# Shaping an antibody Fv against vitellogenin-1

A surface that mixes acidic, basic and hydrophobic side chains poses an awkward problem: a binder has to cover the nonpolar groups without leaving the neighbouring charges stripped of water and unpaired. The site considered here, formed by strands and loops of Caenorhabditis elegans vitellogenin-1 (vit-1), a yolk protein precursor, is such a surface.

Target sequence: SVCKVQKNQIRTFDDVLYNTPLTTCYSLIAKDCSEEPTFAVLSKKTEKNSEEMIIKVIRGEQEIVAQLQNEEIRVKVDGKKILSEDYSAHQIERLGESDIVIELPEGEVRFDGYTIKTQLPSYSRKNQLCGLCGNNDDESTNEFYTSDNTETKDIEEFHRSYLLKNEECE

Starting Fv: VH: EVQLVQSGAEVKKPGSSVKVSCKASGGTFSNYAISWVRQAPGQGLEWMGVIIPIFGKANYAQKFQGRVTITADESTSTAYMELSSLRSEDTAVYYCARGKYRGSYFDYWGQGTLVTVSS VL: NFMLTQPHSVSESPGKTVTISCTRSSGSIASYYVQWYQQRPGSAPTTVIYEDNQRPSGVPDRFSGSIDSSSNSASLTISGLKTEDEADYYCQSYDSSTHWVVFGGGTKLTVL

Backbone model:
């Protein structure tokens, strides 16, 4: 299953397409919400009217932040900038000049500054996914469960429940 | 204004547990790294562990593995540190501290919570 | 695991310059950022230097930080010492491969 975030839109793991104008505040894109979390993917815009994003991936014991800067992907692991020759030591692969893959315990995240693709195995039986990418369940099920696991028909309420507002962003 | 406000001082007996709270007010909580640091009387700072609340899994210093539990409640913007099997050498001021990410400096510190372990 | 070693105390007169060292026992000091915290008696620590040599807003430019890879150490330098600088100072580093934070033992600065 793949969730795609680009151009202020999300196509969820269950192939539901909706508009989500991300902000300069982080939003939770996808997370393992089981009792033993293994990953979380967050994203924000670089600027209010930009399609360019910053991604944060929390994976096991590491926090990875990536963004496109001067047409080159810049990666920080736990706040320390790392060079492309060191990516493999951190389970990160450079696919092209501005395109990377970050390994997850159960999948991967591909990012190029403008598009986030989170890919998980379709046969993952114990995942309890949450976030703007939905829960990766039966297509007949409503995708819009808020962060407190309440079903809603209101896309704005759904989006707001995963938005991490603070004094440094809007 | 961001503040980290901790629960009040406690007096505990050896063998018991203590749970200290750290509430973030005036600011954000969930995607920051919340660390716990203690300081015994006349001694230096000792890191105990960290949690990023949105992720929900804590990391602990090896010395405290098995005795410390760090949790967070996003709905109340509160982190908790529980230390079990208390000994007199656990008498200390316990601080919570926030950083933007695990590798960053601590930009805000709680006021500290004195835990006294005595018979 | 590694240790950060600081002198137990330093003293110096107002107007003078003091340097507090922070030596890493294993692994390179340059591999991870070093922070410095000031702690006055009865108070929580506050940051005076982060990411080796950066000052938070409000910290005077007479506080500076540096890294010396050859001695595997970090230094906090305080010039133009004032009596208000009398405090305990801690260095701190992080190791992302082991996911732990290490503080130095602390240095008591006395301004006489």
């Amino acid at each position: 299953s793949v969730c795609k975030v680009q151009k202020n839109q999300i196509r969820t793991f269950d192939d539901v397409l909706y508009n989500t104008p991300l902000t300069t505040c982080y939003s939770l894109i996808a997370k393992d919400c089981s009792e033993e979390p293994t990953f979380a993917v967050l994203s924000k815009k670089t600027e209010k009217n930009s399609e360019e994003m910053i991604i944060k991936v929390i994976r096991g014991e590491q926090e990875i932040v990536a963004q496109l800067q001067n047409e080159e992907i810049r990666v920080k692991v736990d706040g320390k900038k790392i060079l492309s020759e060191d990516y493999s030591a951190h389970q990160i692969e450079r696919l092209g000049e501005s395109d990377i893959v970050i390994e997850l315990p159960e999948g991967e995240v591909r990012f190029d500054g403008y598009t986030i693709k989170t890919q998980l195995p379709s046969y993952s039986r114990k995942n309890q996914l949450c976030g703007l990418c939905g829960n990766n369940d039966d297509e007949s099920t409503n995708e819009f469960y808020t962060s407190d696991n309440t079903e809603t028909k209101d896309i704005e309420e759904f989006h707001r429940s995963y938005l991490l507002k603070n004094e440094e962003c809007e | 204004e961001v503040q980290l406000v901790q629960s009040g001082a406690e007096v505990k007996k050896p063998g018991s547990s203590v749970k200290v709270s750290c509430k973030a007010s005036g600011g954000t909580f969930s995607n920051y790294a919340i660390s716990w640091v203690r300081q015994a009387p006349g001694q230096g700072l000792e890191w105990m562990g960290v949690i990023i609340p949105i992720f929900g899994k804590a990391n602990y210093a090896q010395k405290f593995q098995g005795r410390v539990t760090i949790t967070a409640d996003e709905s109340t913007s509160t982190a908790y540190m529980e230390l079990s099997s208390l000994r007199s050498e656990d008498t200390a001021v316990y601080y919570c501290a926030r950083g933007k990410y695990r590798g960053s400096y601590f930009d805000y510190w709680g006021q500290g919570t004195l835990v006294t372990v005595s018979s | 695991n590694f240790m950060l070693t600081q002198p137990h105390s330093v003293s110096e007169s107002p107007g003078k310059t003091v340097t507090i060292s922070c030596t890493r026992s294993s692994g390179s000091i340059a591999s991870y950022y070093v922070q410095w915290y000031q702690q006055r008696p009865g108070s929580a620590p506050t940051t005076v230097i982060y990411e080796d040599n950066q000052r938070p807003s409000g910290v005077p430019d007479r506080f500076s930080g540096s890294i010396d890879s050859s001695s595997n150490s970090a230094s906090l330098t305080i010039s133009g010492l004032k009596t208000e600088d009398e405090a305990d100072y801690y260095c701190q580093s992080y190791d992302s491969s082991t996911h732990w934070v290490v503080f130095g033992g602390g240095t008591k600065l006395t301004v006489l």

Every structure and binding effect described here is inferred by computation, and none is measured. HC and LC mark the antibody's heavy and light chains, and residues with neither label belong to the target. Numbering is sequential along each chain shown. Each candidate is made from the parent sequence, meaning the best design so far.

## 1. HC I52M + HC K57T

The HC I52M + HC K57T form is predicted to perform as poorly as the parent sequence. These CDR-H2 swaps exchange a branched hydrophobe for a flexible one and remove a positive charge. Neither the starting Fv nor this candidate settles into a reliable binding position, so there are no contacts to compare, and the swaps are dropped.

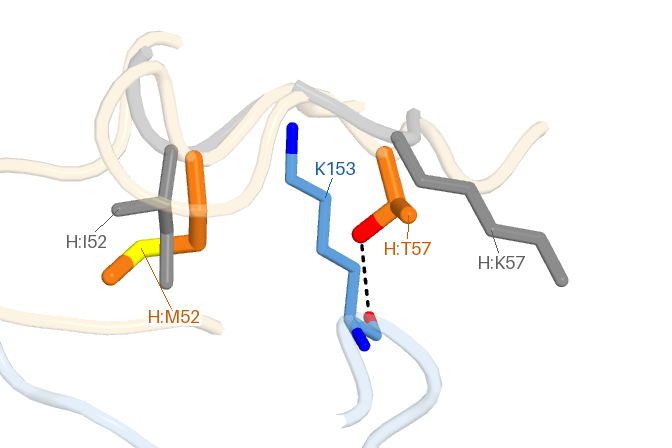
HC I52M + HC K57T with target Lys153, the old binder overlaid on the new pose, showing old side chains in gray, new ones in orange and target residues in blue. These views use one predicted model apiece and draw its polar contacts as dashes; the text follows the consensus of the predictions, so the two can differ.

## 2. HC K57T + HC K100R + LC Y32N

After HC K57T + HC K100R + LC Y32N, expected affinity stays as poor as the parent's. The swaps span CDR-H2, CDR-H3 and CDR-L1, but the Fv's placement remains uncertain. The parent stands.

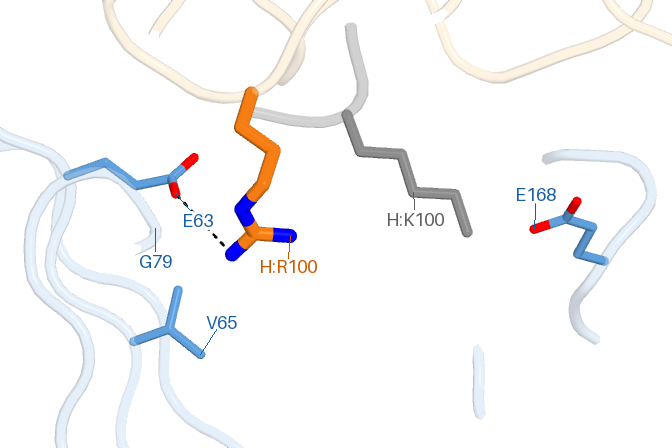
HC K100R with target Glu63, Val65, Gly79 and Glu168.

## 3. HC A33T + HC K57T

For HC A33T + HC K57T, the affinity prediction is flat. Threonine adds a small hydroxyl-bearing branch to both CDR-H1 and CDR-H2, yet no dependable interface emerges. Neither swap is kept.

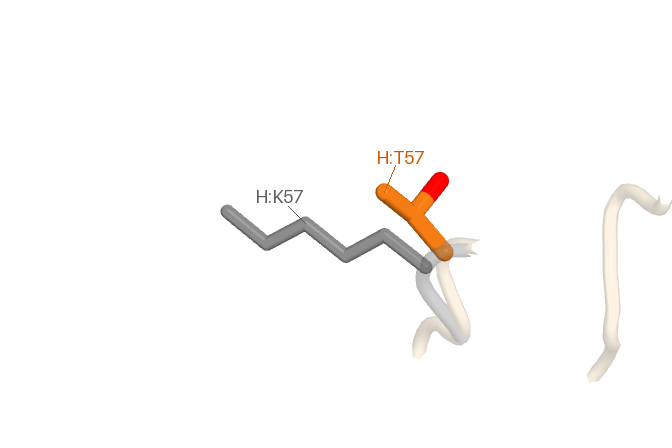
HC K57T, with the old binder overlaid on the new pose and no target residue close enough to draw.

## 4. HC N31T + HC K57T

The HC N31T + HC K57T form is modelled on a par with the weak parent. HC position 31, in CDR-H1, stays neutral and polar, and the binding geometry stays unresolved. The starting Fv remains the parent sequence.

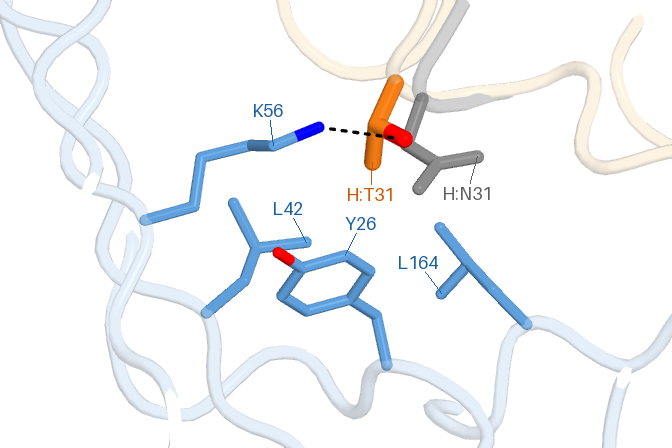
HC N31T with target Tyr26, Leu42, Lys56 and Leu164.

## 5. LC Y32N

After LC Y32N alone, the binder shows a large predicted gain in affinity, and this candidate becomes the parent sequence. The Fv now has a defined placement, although LC Asn32 in CDR-L1 only grazes target Lys80.

So slight a contact cannot explain the gain. One inference is that the bulky tyrosine hinders the approach or distorts the loop. Candidate 2 carries the same swap without benefit, which suggests that HC K100R, HC K57T or their combination cancels it there.

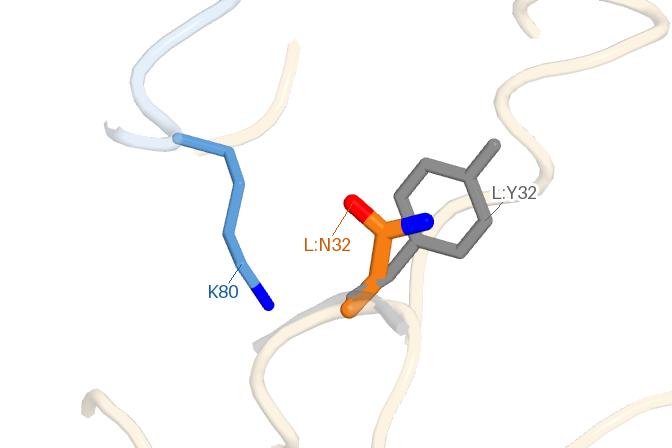
LC Y32N with target Lys80.

## 6. HC N59Y

For HC N59Y, predicted affinity is sharply down, so the parent keeps asparagine. HC Asn59 in CDR-H2 rests against target Glu61. Tyrosine preserves that contact and adds a hydrogen bond to the Gly60 backbone.

Elsewhere, HC Ser30 and HC Asn31 lose their packing against Leu164, and HC Asn31 trades its backbone hydrogen bond to Lys56 for a side-chain one. HC Tyr32 gains a bond to Glu167, and HC Lys57 settles against Pro37. The larger ring may shift the Fv, with the uncovering of Leu164 costing more than the new contacts repay.

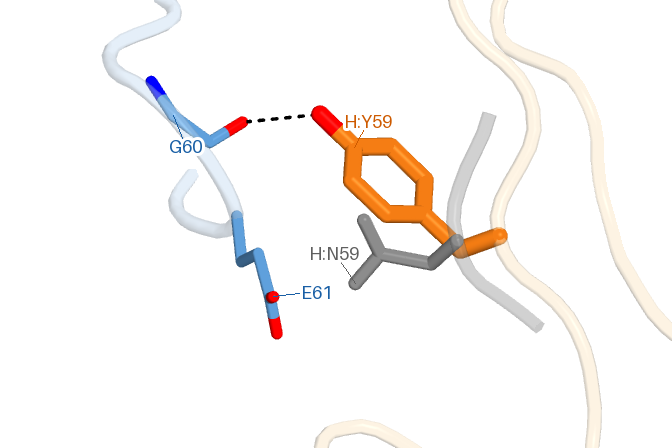
HC N59Y with target Gly60 and Glu61.

## 7. HC N31D + HC K57T + HC Y108I

The HC N31D + HC K57T + HC Y108I form is predicted to outperform the parent, and all three swaps carry forward. HC Asn31 lies against Leu164 and bonds to Lys56 through its own backbone. The similarly sized aspartate instead lies against Tyr26 and forms a salt bridge with Lys56. HC Thr57 hydrogen-bonds to the backbone of Pro37, a residue the lysine only brushes. HC position 108 in CDR-H3 makes no lasting contact in either form.

HC Ser30 also gains hydrogen bonds to Asn166 and the Leu164 backbone, and HC Lys100 forms a salt bridge with Glu168. Contacts lapse between HC Tyr32 and Glu168, HC Ile54 and Leu42, and HC Tyr101 and Glu63. Better charge pairing is a plausible cause of the gain, but no single swap can be credited.

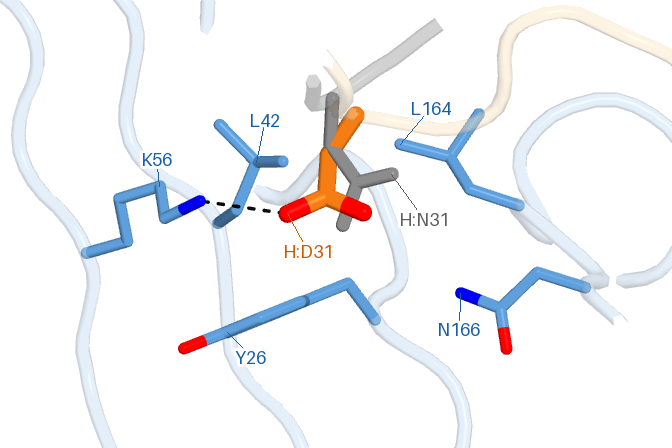
HC N31D with target Tyr26, Leu42, Lys56, Leu164 and Asn166.

## 8. HC D31S + HC Y32L + HC Y101R + HC R102H

After HC D31S + HC Y32L + HC Y101R + HC R102H, the binder is expected to suffer a large loss in affinity. It no longer docks reliably, and the parent stands.

All four swaps replace interface residues. In CDR-H1, serine lacks the charge that pairs HC Asp31 with Lys56, and leucine lacks the hydroxyl that bonds HC Tyr32 to Asn166. In CDR-H3, arginine replaces the HC Tyr101 ring lying against Asp78 and Gly79. Histidine, shorter and mostly neutral, is unlikely to reproduce HC Arg102's salt bridge with Glu63 or its hydrogen bond to the Gly60 backbone. The individual costs cannot be separated.

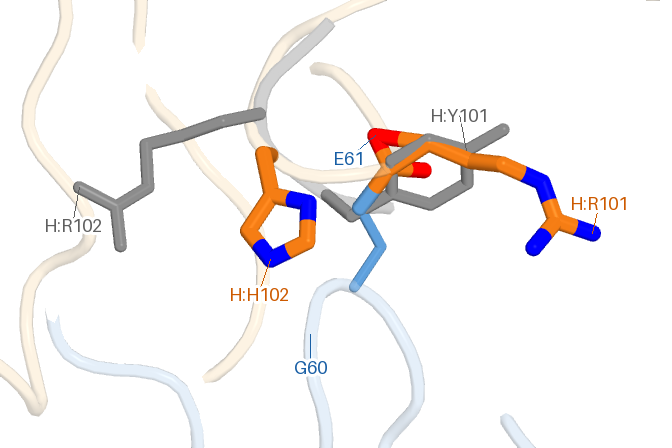
HC Y101R + HC R102H with target Gly60 and Glu61, the old binder overlaid on the new pose.

## 9. HC T28P + HC V50A + HC G99S + HC Y105A + LC Q54E

For HC T28P + HC V50A + HC G99S + HC Y105A + LC Q54E, computed affinity is up, and all five swaps enter the parent sequence. Only HC position 28 contacts the target: threonine skims Lys165, whereas proline packs against Asn166 and Glu168.

The backbones of HC Gly27 and HC Asp31 gain hydrogen bonds to Glu167 and Lys56, respectively, and HC Asp31 now covers Leu164. HC Ser30 loses its bonds to Leu164 and Asn166, and HC Tyr32 its bond to Asn166. Proline may stiffen CDR-H1 in a shape that suits this target loop, though the other swaps could contribute indirectly.

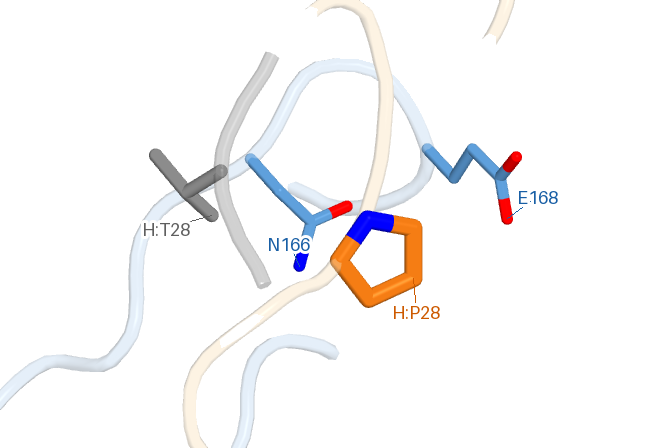
HC T28P with target Asn166 and Glu168, the old binder overlaid on the new pose.

## 10. LC N32H + LC E54Q

The LC N32H + LC E54Q form is predicted to perform about as well as the parent and is not adopted. Histidine turns asparagine's glancing contact with Lys80 into packing and hydrogen-bonds to the Asp78 backbone. LC Tyr33 gains a bond to the Lys81 backbone, while LC position 54 in CDR-L2 stays out of contact. The new bonds may do little more than replace bonds to water.

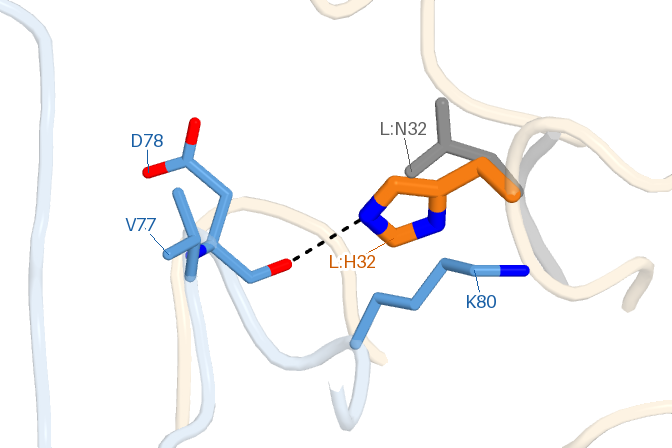
LC N32H with target Val77, Asp78 and Lys80.

## 11. HC A58P + HC S104T + LC E54Q

After HC A58P + HC S104T + LC E54Q, modelled affinity roughly matches that of the parent, which is retained. In CDR-H3, HC Ser104 just reaches Asp78, whereas threonine, with its extra methyl, packs against Gly79. The other two positions make no steady contact.

HC Thr57 regains its bond to the Pro37 backbone, but HC Tyr101 leaves Lys76, and HC Arg102 loses its Glu63 packing and its bond to the Glu61 backbone. These changes may offset one another.

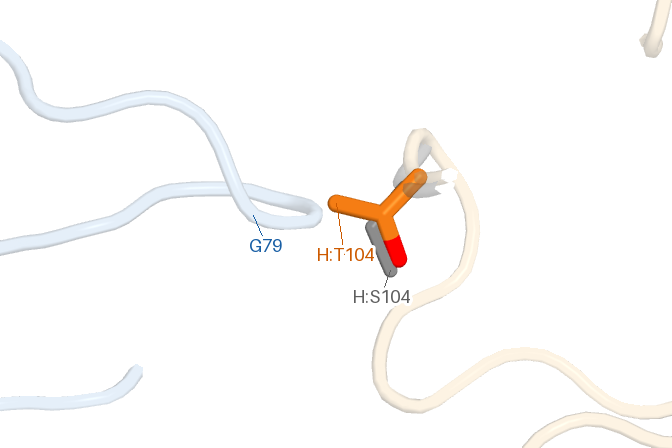
HC S104T with target Gly79.

## 12. HC A50S + HC A58P + LC E54Q

For HC A50S + HC A58P + LC E54Q, predicted affinity is essentially flat, and the parent is unchanged. None of these positions engages the target before or after. HC Thr57 picks up the Pro37 bond and HC Arg102 loses its packing against Glu63, apparently with little net effect.

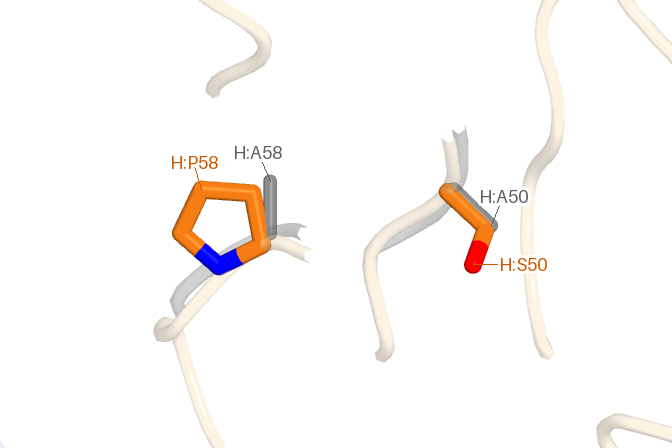
HC A50S + HC A58P, with no target residue near enough to draw.

## 13. HC I52M + HC A58P + LC E54Q

The HC I52M + HC A58P + LC E54Q form is predicted to perform slightly worse than the parent and is set aside. HC Ile52 packs against target Ile58, and methionine keeps that contact while extending to Glu63. The other two swaps make no contact and also occur in neutral candidates, so methionine is the likelier cause. Its flexibility, or its nonpolar tip beside a carboxylate, may carry a small cost.

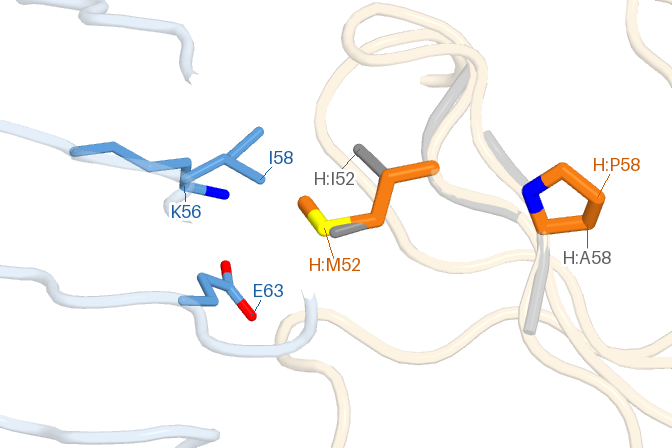
HC I52M + HC A58P with target Lys56, Ile58 and Glu63.

## 14. HC A58P + LC E54Q + LC S97N

After HC A58P + LC E54Q + LC S97N, the binder is expected to show near parity in affinity with the parent, which stands. LC position 97 in CDR-L3, like the other two, has no persistent target contact in either form. The bond from HC Thr57 to Pro37 again appears without evident benefit.

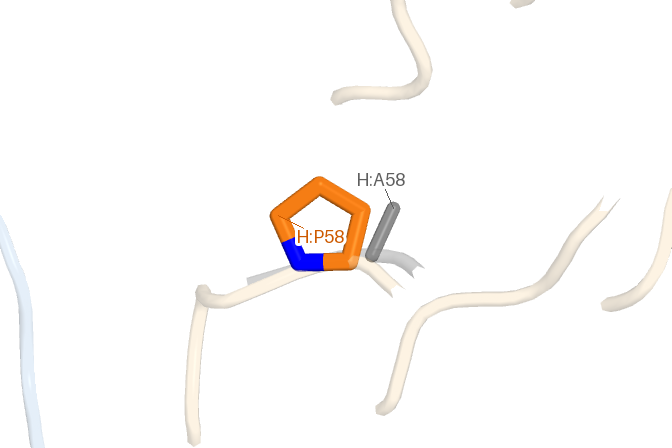
HC A58P, with no target residue within drawing range.

## What the target wants from a binder

Candidate 9 is the best design overall, with a confidently modelled interface and far better predicted binding than the start. It carries HC T28P + N31D + V50A + K57T + G99S + Y105A + Y108I and LC Y32N + Q54E.

Final Fv: VH: EVQLVQSGAEVKKPGSSVKVSCKASGGPFSDYAISWVRQAPGQGLEWMGAIIPIFGTANYAQKFQGRVTITADESTSTAYMELSSLRSEDTAVYYCARSKYRGSAFDIWGQGTLVTVSS VL: NFMLTQPHSVSESPGKTVTISCTRSSGSIASNYVQWYQQRPGSAPTTVIYEDNERPSGVPDRFSGSIDSSSNSASLTISGLKTEDEADYYCQSYDSSTHWVVFGGGTKLTVL

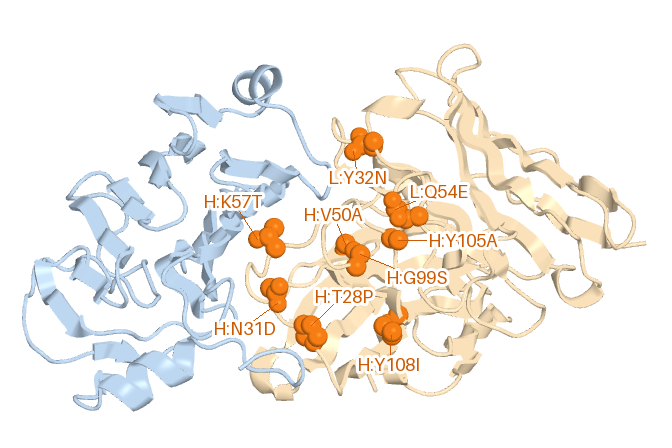
The whole final complex, with the target in pale blue, the binder in pale orange and side chains that differ from the start as orange spheres.

The predictions favor a hydrophobic CDR-H2 with polar contacts around it. HC Ile52 meets Ile58, HC Ile54 covers Leu28, Leu42 and Leu164, and HC Phe55 lies against Pro37, Thr38, Phe39, Ile58 and Gly60, while the loop's backbone bonds to Lys31. HC Ile54 and HC Phe55 are never varied, so their importance is inferred from contacts alone.

In CDR-H1, the favored design places a short acid at HC 31 opposite Lys56 and proline at HC 28 against Asn166 and Glu168, though both arrive alongside other swaps. In CDR-H3, it keeps an aromatic at HC 101 across Glu63, Val65, Lys76 and Gly79. Arginine at HC 102 bonds to the Gly60 and Glu61 backbones amid acidic side chains, and HC Gly103 pairs backbone to backbone with Asp78.

On the light chain, LC Tyr33, LC Tyr94 and LC His99 set their rings against Lys80, Asp78 and Glu61, respectively. The clearest single preference is for asparagine over tyrosine at LC 32, where histidine also appears acceptable.

The predictions argue against tyrosine at HC 59, against the joint replacement of HC Asp31, HC Tyr32, HC Tyr101 and HC Arg102, and more mildly and less certainly against methionine at HC 52. They give no reason to chase extra hydrogen bonds for their own sake, since several candidates add them without any predicted gain in affinity.